The target is a head-tail adaptor protein from Eubacteriales. Its binding site combines a group of strands with a neighboring helix and loops, offering backbone hydrogen bonds, hydrophobic patches and many charged side chains.

Target sequence: MAISTISVSIGQLNTPIEIQRFEKQIDDYGFDKSVWKTIARPRCKVDFDDRLIRQILREDGVDTTSVKLFTMRYIANITTKDRIYYKGKEFEIYSIQNINENNRFMRLWGREIEPTS

Starting nanobody: QVKLQESGGGLVQPGESLTLSCAVSVRTILFKEMGWYRQAPGKQREMVASIQLFGETKYLDSVKGRFTVSRDNTKNTVKLQMNSLKPEDTAIYYCNAESSKNFVHHNYWGQGTQVTVSS

Modelled complex:
């Protein structure tokens, strides 16, 4: 089997996003002040890839949202418990790929969450 | 309604291999992480191996190089290849699948399958 190498064009990493982490916080009066805090502001390439999720699930009636693919320089310690904030929308991180396993670039699969208003 | 069914457990001698398999009853849920936990008598349940939707894996240090986790997303199955088994690997092994939507997290567990490595 040939080794597959993924090439990343640095010139396409020009879209700013935020990576956010939930921080639990209770104030002096016992009120819940927990917030999502920005832990990184990388520049990335954003691709649309809703088709991949549909291929995996292969069923009518699947409750899917748009999946976006965020390619960026590698950042250690990002987990699937973190979220992406991009163009006013929040994305759950479903998978994290260390491209070529060399800690240079990474790819995050994000699923847009439904807004609450 | 989501049911996880493990198979492949049993009694083996040290140095032998087993393959655990876990099937999920539904295909309508996107599981962002699947894997295997184990619990030996008198001990807390511990993560043995996990695999993300697109293949990133994590392993308990004591099983690295001996155990391999894999998943087939089209069949919603996860497998654990266990090589070079040791008496210390004796435990009930549980299949686990995690999903979330709008950060509401759901963990699903199988009933467990016994793996016994004789001394």

All structures and binding outcomes are computational predictions, not experimental measurements. Numbering runs sequentially along each chain, not by an antibody scheme, and residues are the nanobody's unless assigned to the target. Each mutant is built on and compared with the baseline, the best design so far.

## Met30 and Arg103

With methionine in place of Leu30 and arginine in place of Phe103, the mutant ranks worse. Leu30 in CDR1 rests on target Leu57 and Tyr94, while Phe103 in CDR3 lies against target Trp36, Arg83, Glu92 and Ile113. No reliable pose emerges to show which change is responsible, and neither is kept.

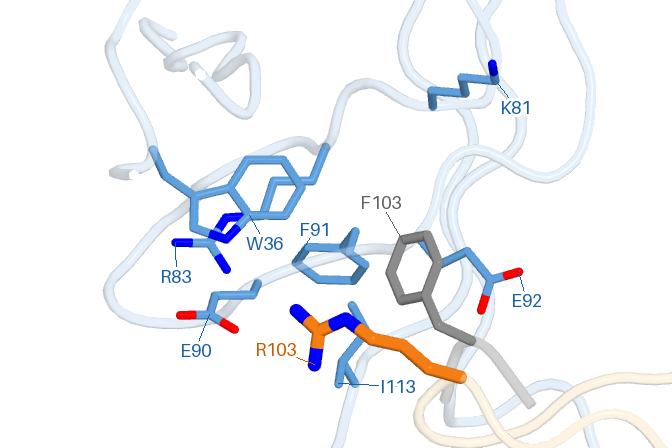
Arginine (orange) in place of Phe103 (gray), with target residues including Trp36, Arg83 and Glu92 in blue. The close-ups each come from a single predicted structure, whose polar contacts are dashed; the text follows the consensus of the predictions, so the two can differ.

## Asp98 and Arg101

Aspartate in place of Glu98 and arginine in place of Lys101, both in CDR3, make the nanobody far more likely to bind, by the model. Position 98 loses its salt bridge to target Lys81 and finds no steady replacement. Arg101 retains the bridge to target Glu114, adds a hydrogen bond to the target's Glu112 backbone and lies against target Arg111 despite their shared charge. Its broad guanidinium group may explain the gain, though neither change is tested alone. This mutant becomes the baseline.

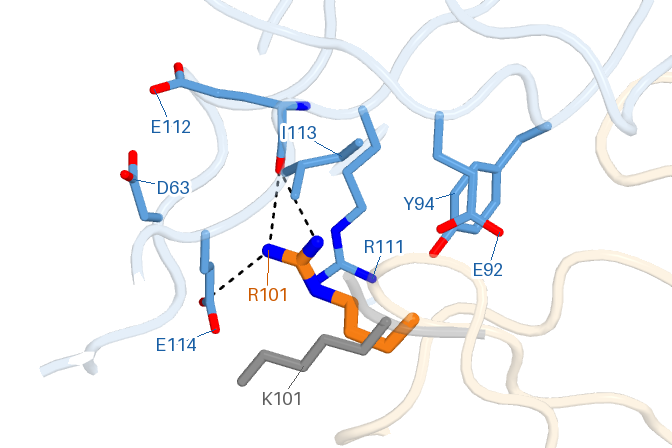
Arginine in place of Lys101, with target Arg111, Glu112 and Glu114.

## Ile30, Leu52 and Leu103

This mutant has isoleucine in place of Leu30 and leucine in place of both Gln52 and Phe103, and it ranks better. Ile30 stays on target Ile56 and Tyr94 while trading target Leu57 and Arg111 for Gln55 and Glu59. In CDR2, Leu52 replaces a hydrogen bond to the backbone of target Ile96 with nonpolar packing on that residue. Leu103 preserves most of phenylalanine's contacts, suggesting that a ring is unnecessary. All three carry forward, with the credit unresolved.

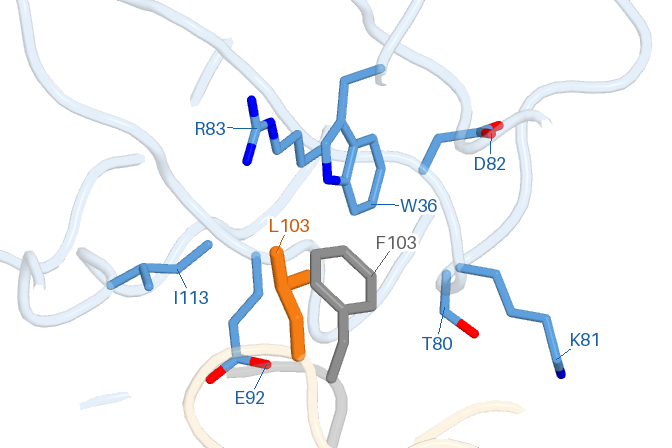
Leucine in place of Phe103, with target Trp36, Arg83, Glu92 and Ile113.

## Asn32, Arg56 and Trp102

Asparagine in place of Lys32, arginine in place of Glu56 and tryptophan in place of Asn102 together rank far worse. In the baseline, Lys32 pairs with target Glu92, Glu56 hydrogen-bonds to the backbone of target Asn98, and Asn102 to that of target Glu114. Altered charge and added bulk could disrupt these polar links, but the mutant cannot be placed with confidence. The baseline stands.

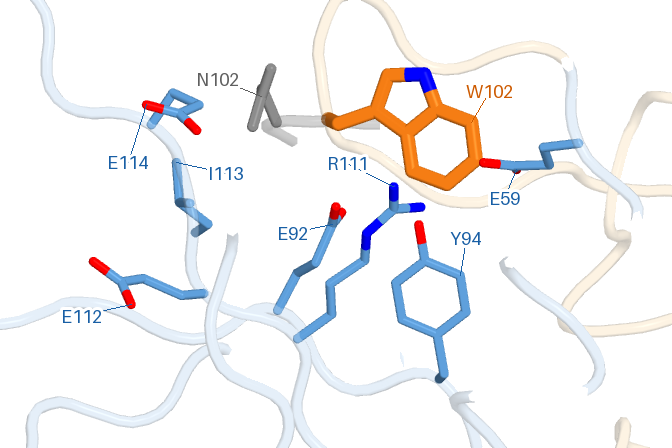
Tryptophan in place of Asn102, overlaid on the baseline pose, with target Glu92, Ile113 and Glu114.

## Tyr54 and Asp102

With tyrosine in place of Phe54 and aspartate in place of Asn102, binding is far less likely, by the model. Phe54 in CDR2 sits between the target's helix (Arg51, Leu52, Gln55) and strands (Ser95, Trp109). A hydroxyl may fit poorly there, and Asp102 may be repelled by target Glu92 and Glu114, although no dependable pose confirms either idea. Both are dropped.

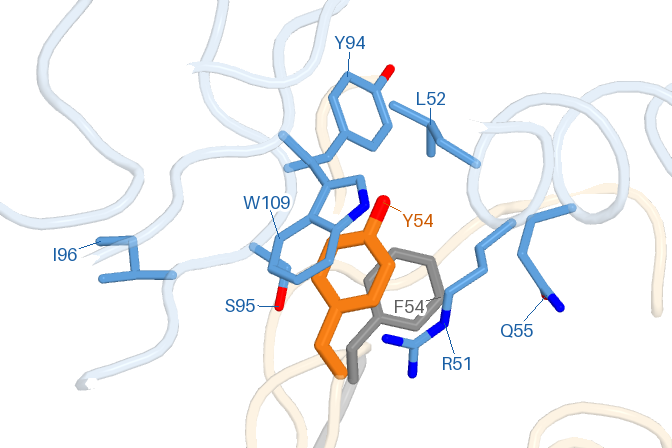
Tyrosine in place of Phe54, overlaid on the baseline pose, with target Leu52, Gln55 and Trp109.

## Arg103 and Tyr105

Arginine in place of Leu103, with tyrosine in place of His105, ranks better. Arg103 gives up leucine's packing but keeps the backbone hydrogen bond to target Glu92. It also gains a salt bridge to target Glu90, which plausibly offsets the nearby positive charge of target Arg83. Tyr105 only grazes target Lys81, where histidine packs. Both changes enter the baseline, so Arg103 fares differently here than it does alongside Met30 in the starting background.

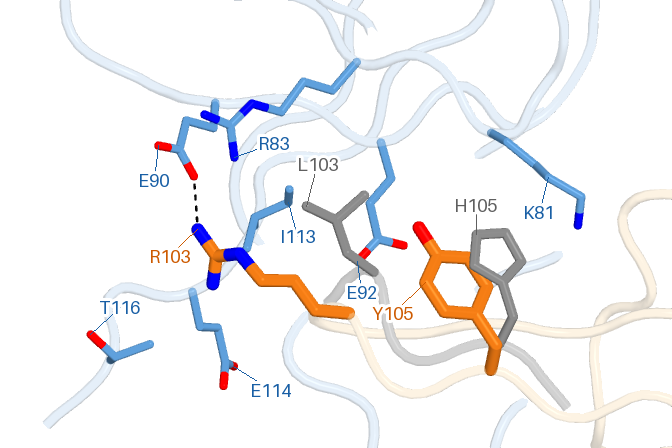
Arginine in place of Leu103 and tyrosine in place of His105, with target Lys81, Arg83 and Glu90.

## Phe53, Tyr101 and Asp102

The mutant with phenylalanine in place of Leu53, tyrosine in place of Arg101 and aspartate in place of Asn102 ranks far worse. Phe53 adds target Ile56 to the existing contact with target Tyr94. Positions 101 and 102, however, lose all steady contact, including a salt bridge to target Asp63 and hydrogen bonds to target Glu92, Glu112 and Glu114. That loss probably outweighs the extra packing, and the baseline stays.

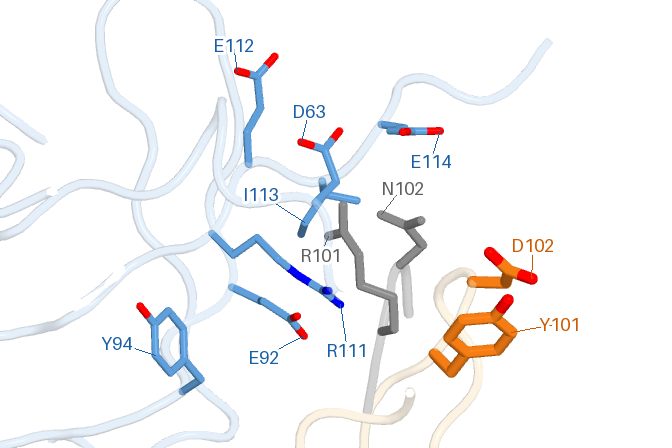
Tyrosine in place of Arg101 and aspartate in place of Asn102, with target Asp63, Glu92 and Glu114.

## Tyr30 and Trp56

Tyrosine in place of Ile30 and tryptophan in place of Glu56 leave the nanobody far less likely to bind, by the model. Ile30 fits between the target's helix and its Tyr94, while Glu56 lies along target Gln97 and Asn98. Large rings may crowd either spot, but the mutant's pose is uncertain. Neither is retained.

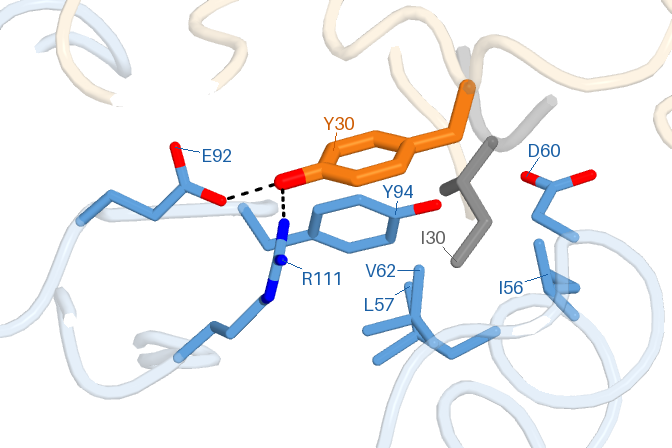
Tyrosine in place of Ile30, with target Ile56, Leu57 and Tyr94.

## Met30, Tyr54 and Met100

Putting methionine in place of both Ile30 and Ser100, with tyrosine in place of Phe54, gives a mutant that ranks far worse. Both hydrophobic contacts with the target's helix are altered, and bulk is added where the Ser100 backbone bonds to target Tyr94. Without a trustworthy pose the cause remains open, and the mutant is set aside.

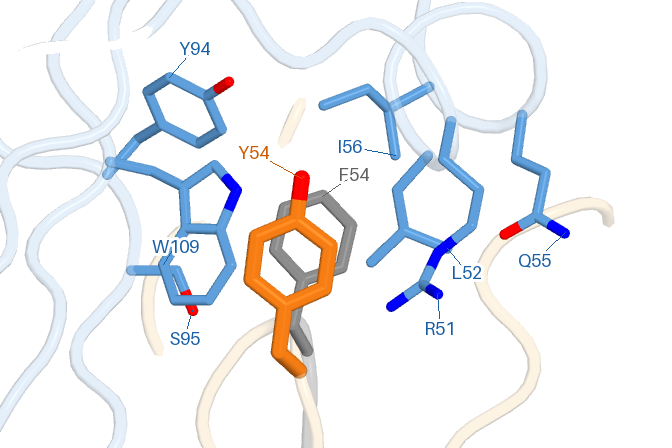
Tyrosine in place of Phe54, with target Leu52, Ile56 and Trp109.

## Phe52 and Pro56

Here phenylalanine stands in place of Leu52 and proline in place of Glu56, and the ranking is far worse. Both still pack against the target's strands, but the hydrogen bond to target Asn98 disappears. The nanobody also shifts, breaking framework hydrogen bonds to target Arg58 and the bridge from Arg101 to target Asp63. Reshaping CDR2 seems to cost distant contacts, and the baseline holds.

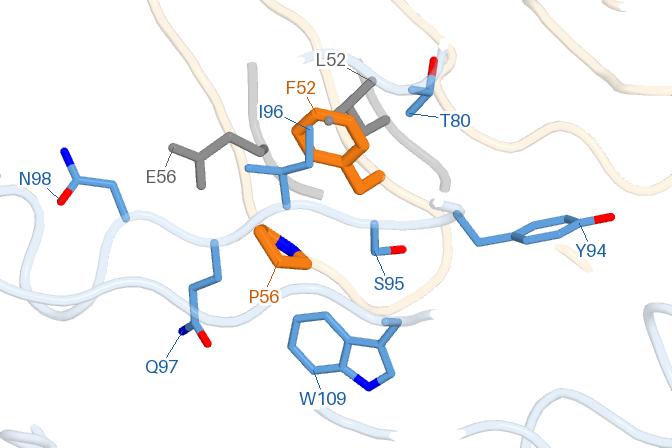
Proline in place of Glu56 and phenylalanine in place of Leu52, with target Ile96, Gln97 and Asn98.

## Leu32 and Ala102

A mutant with leucine in place of Lys32 and alanine in place of Asn102 is far less likely to bind, by the model. Its pose is unresolved, but nonpolar side chains cannot supply lysine's salt bridge to target Glu92 or asparagine's hydrogen bonds to target Glu114, a likely reason for the decline. Both changes are discarded.

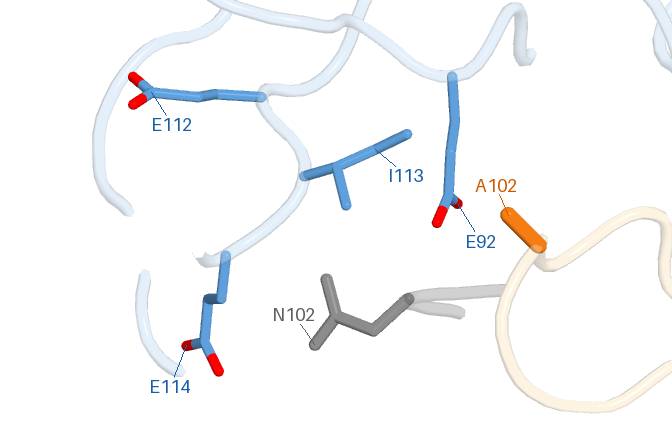
Alanine in place of Asn102, overlaid on the baseline pose, with target Glu92 and Glu114.

## Leu30, Ala53 and Tyr54

Leucine in place of Ile30, alanine in place of Leu53 and tyrosine in place of Phe54 rank far worse as a set. Alanine probably loses the packing on target Tyr94, though no convincing pose is found. Every mutant carrying Tyr54 has fared badly, which casts suspicion on the hydroxyl without isolating it. The baseline is unchanged.

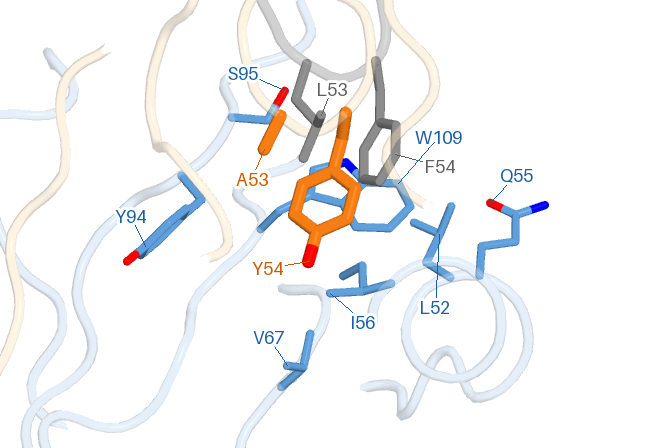
Tyrosine in place of Phe54 and alanine in place of Leu53, with target Leu52, Tyr94 and Trp109.

## Met32 and Ile100

With methionine in place of Lys32 and isoleucine in place of Ser100, the design ranks far worse. Methionine lacks the charge that pairs with target Glu92, and branched isoleucine may crowd the backbone bond to target Tyr94. These remain inferences, since the complex is not reliably modelled. Neither change carries forward.

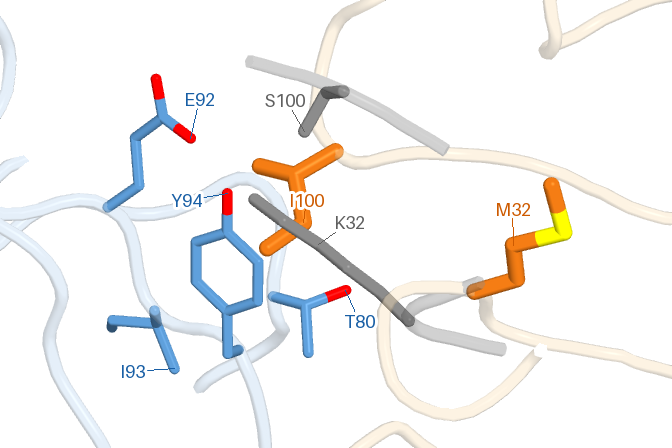
Isoleucine in place of Ser100 and methionine in place of Lys32, overlaid on the baseline pose, with target Glu92 and Tyr94.

## Val28 and Leu54

Valine in place of Thr28 and leucine in place of Phe54 make binding far less likely, by the model. Thr28 only brushes target Arg58, Glu59 and Asp60, so losing the well-packed Phe54 ring is the more plausible cause. The mutant has no clear pose and is not kept.

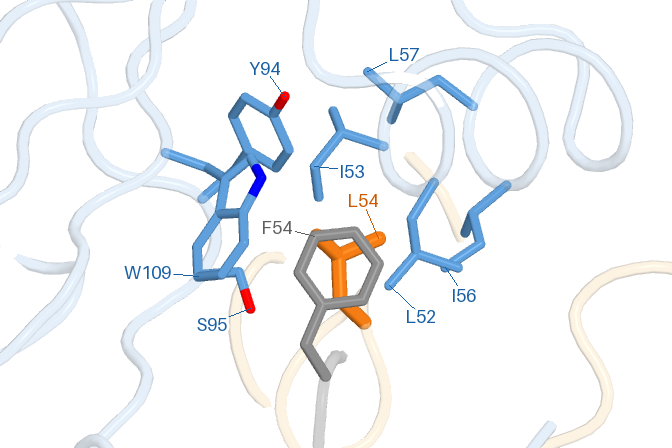
Leucine in place of Phe54, with target Leu52, Ile56 and Trp109.

## Lys100 and Lys103

Lysine in place of both Ser100 and Arg103 ranks far worse. It may be too long at position 100, and at 103 it may pair less well than guanidinium with target Glu90. The pose is too uncertain to decide, and the baseline remains.

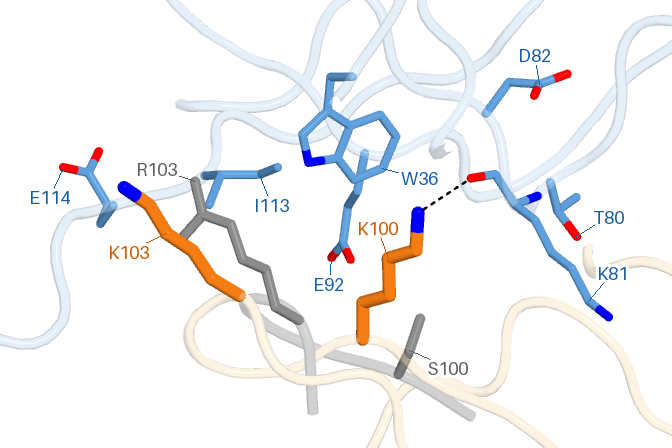
Lysine in place of Arg103 and Ser100, with target Trp36, Lys81 and Glu92.

## Asp56 and Leu103

Given aspartate in place of Glu56 and leucine in place of Arg103, the nanobody is far less likely to bind, by the model. The shorter Asp56 keeps its hydrogen bond to target Asn98 but no longer packs against it. Leu103 regains target Trp36 and Ile113 while forfeiting the bridge to target Glu90. Contacts from Ile30, Leu52 and Asn73 are also lost, so the cost may be spread across the interface. Neither change is adopted.

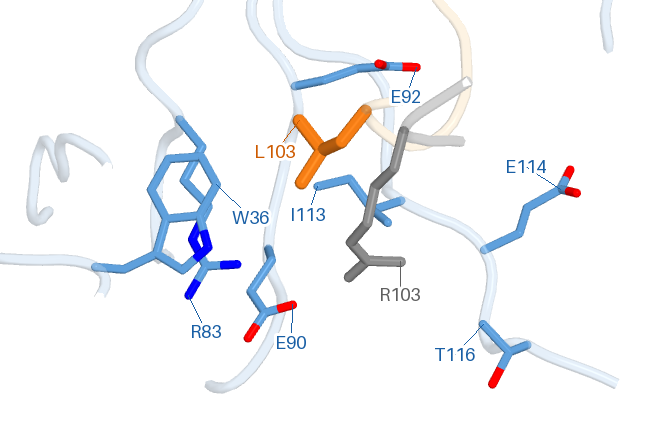
Leucine in place of Arg103, with target Trp36, Glu90 and Ile113.

## What this target wants

The best design is the mutant that introduces Arg103 and Tyr105, carrying Ile30, Leu52, Asp98 and Arg101 as well. It ranks far better than the start and has a confidently predicted interface.

Final sequence: QVKLQESGGGLVQPGESLTLSCAVSVRTIIFKEMGWYRQAPGKQREMVASILLFGETKYLDSVKGRFTVSRDNTKNTVKLQMNSLKPEDTAIYYCNADSSRNRVYHNYWGQGTQVTVSS

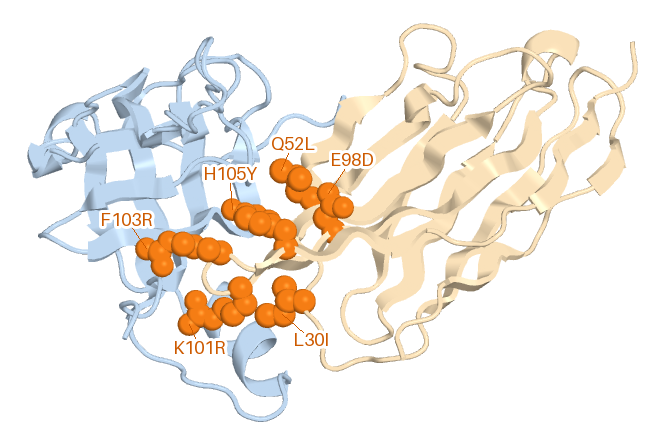
The final complex, with the target pale blue, the nanobody pale orange and side chains that differ from the start as orange spheres.

The predictions favor a binder that hydrogen-bonds along the target's Glu92 to Asn98 stretch, notably through the backbone of positions 54, 100, 102 and 103. Around these bonds they favor aliphatic side chains at 30, 52 and 53, and phenylalanine at 54 between the target's helix and strands. The favored polar residues are Lys32 facing target Glu92, Glu56 along target Asn98, Arg101 near target Asp63, Asn102 at target Glu114 and, in this background, Arg103 at target Glu90.

Designs rank worse when they remove the charge at 32, enlarge Ser100, put methionine or tyrosine at 30, or replace Phe54, Glu56 or Asn102. Because every mutant combines changes, each of these single-position preferences is an inference.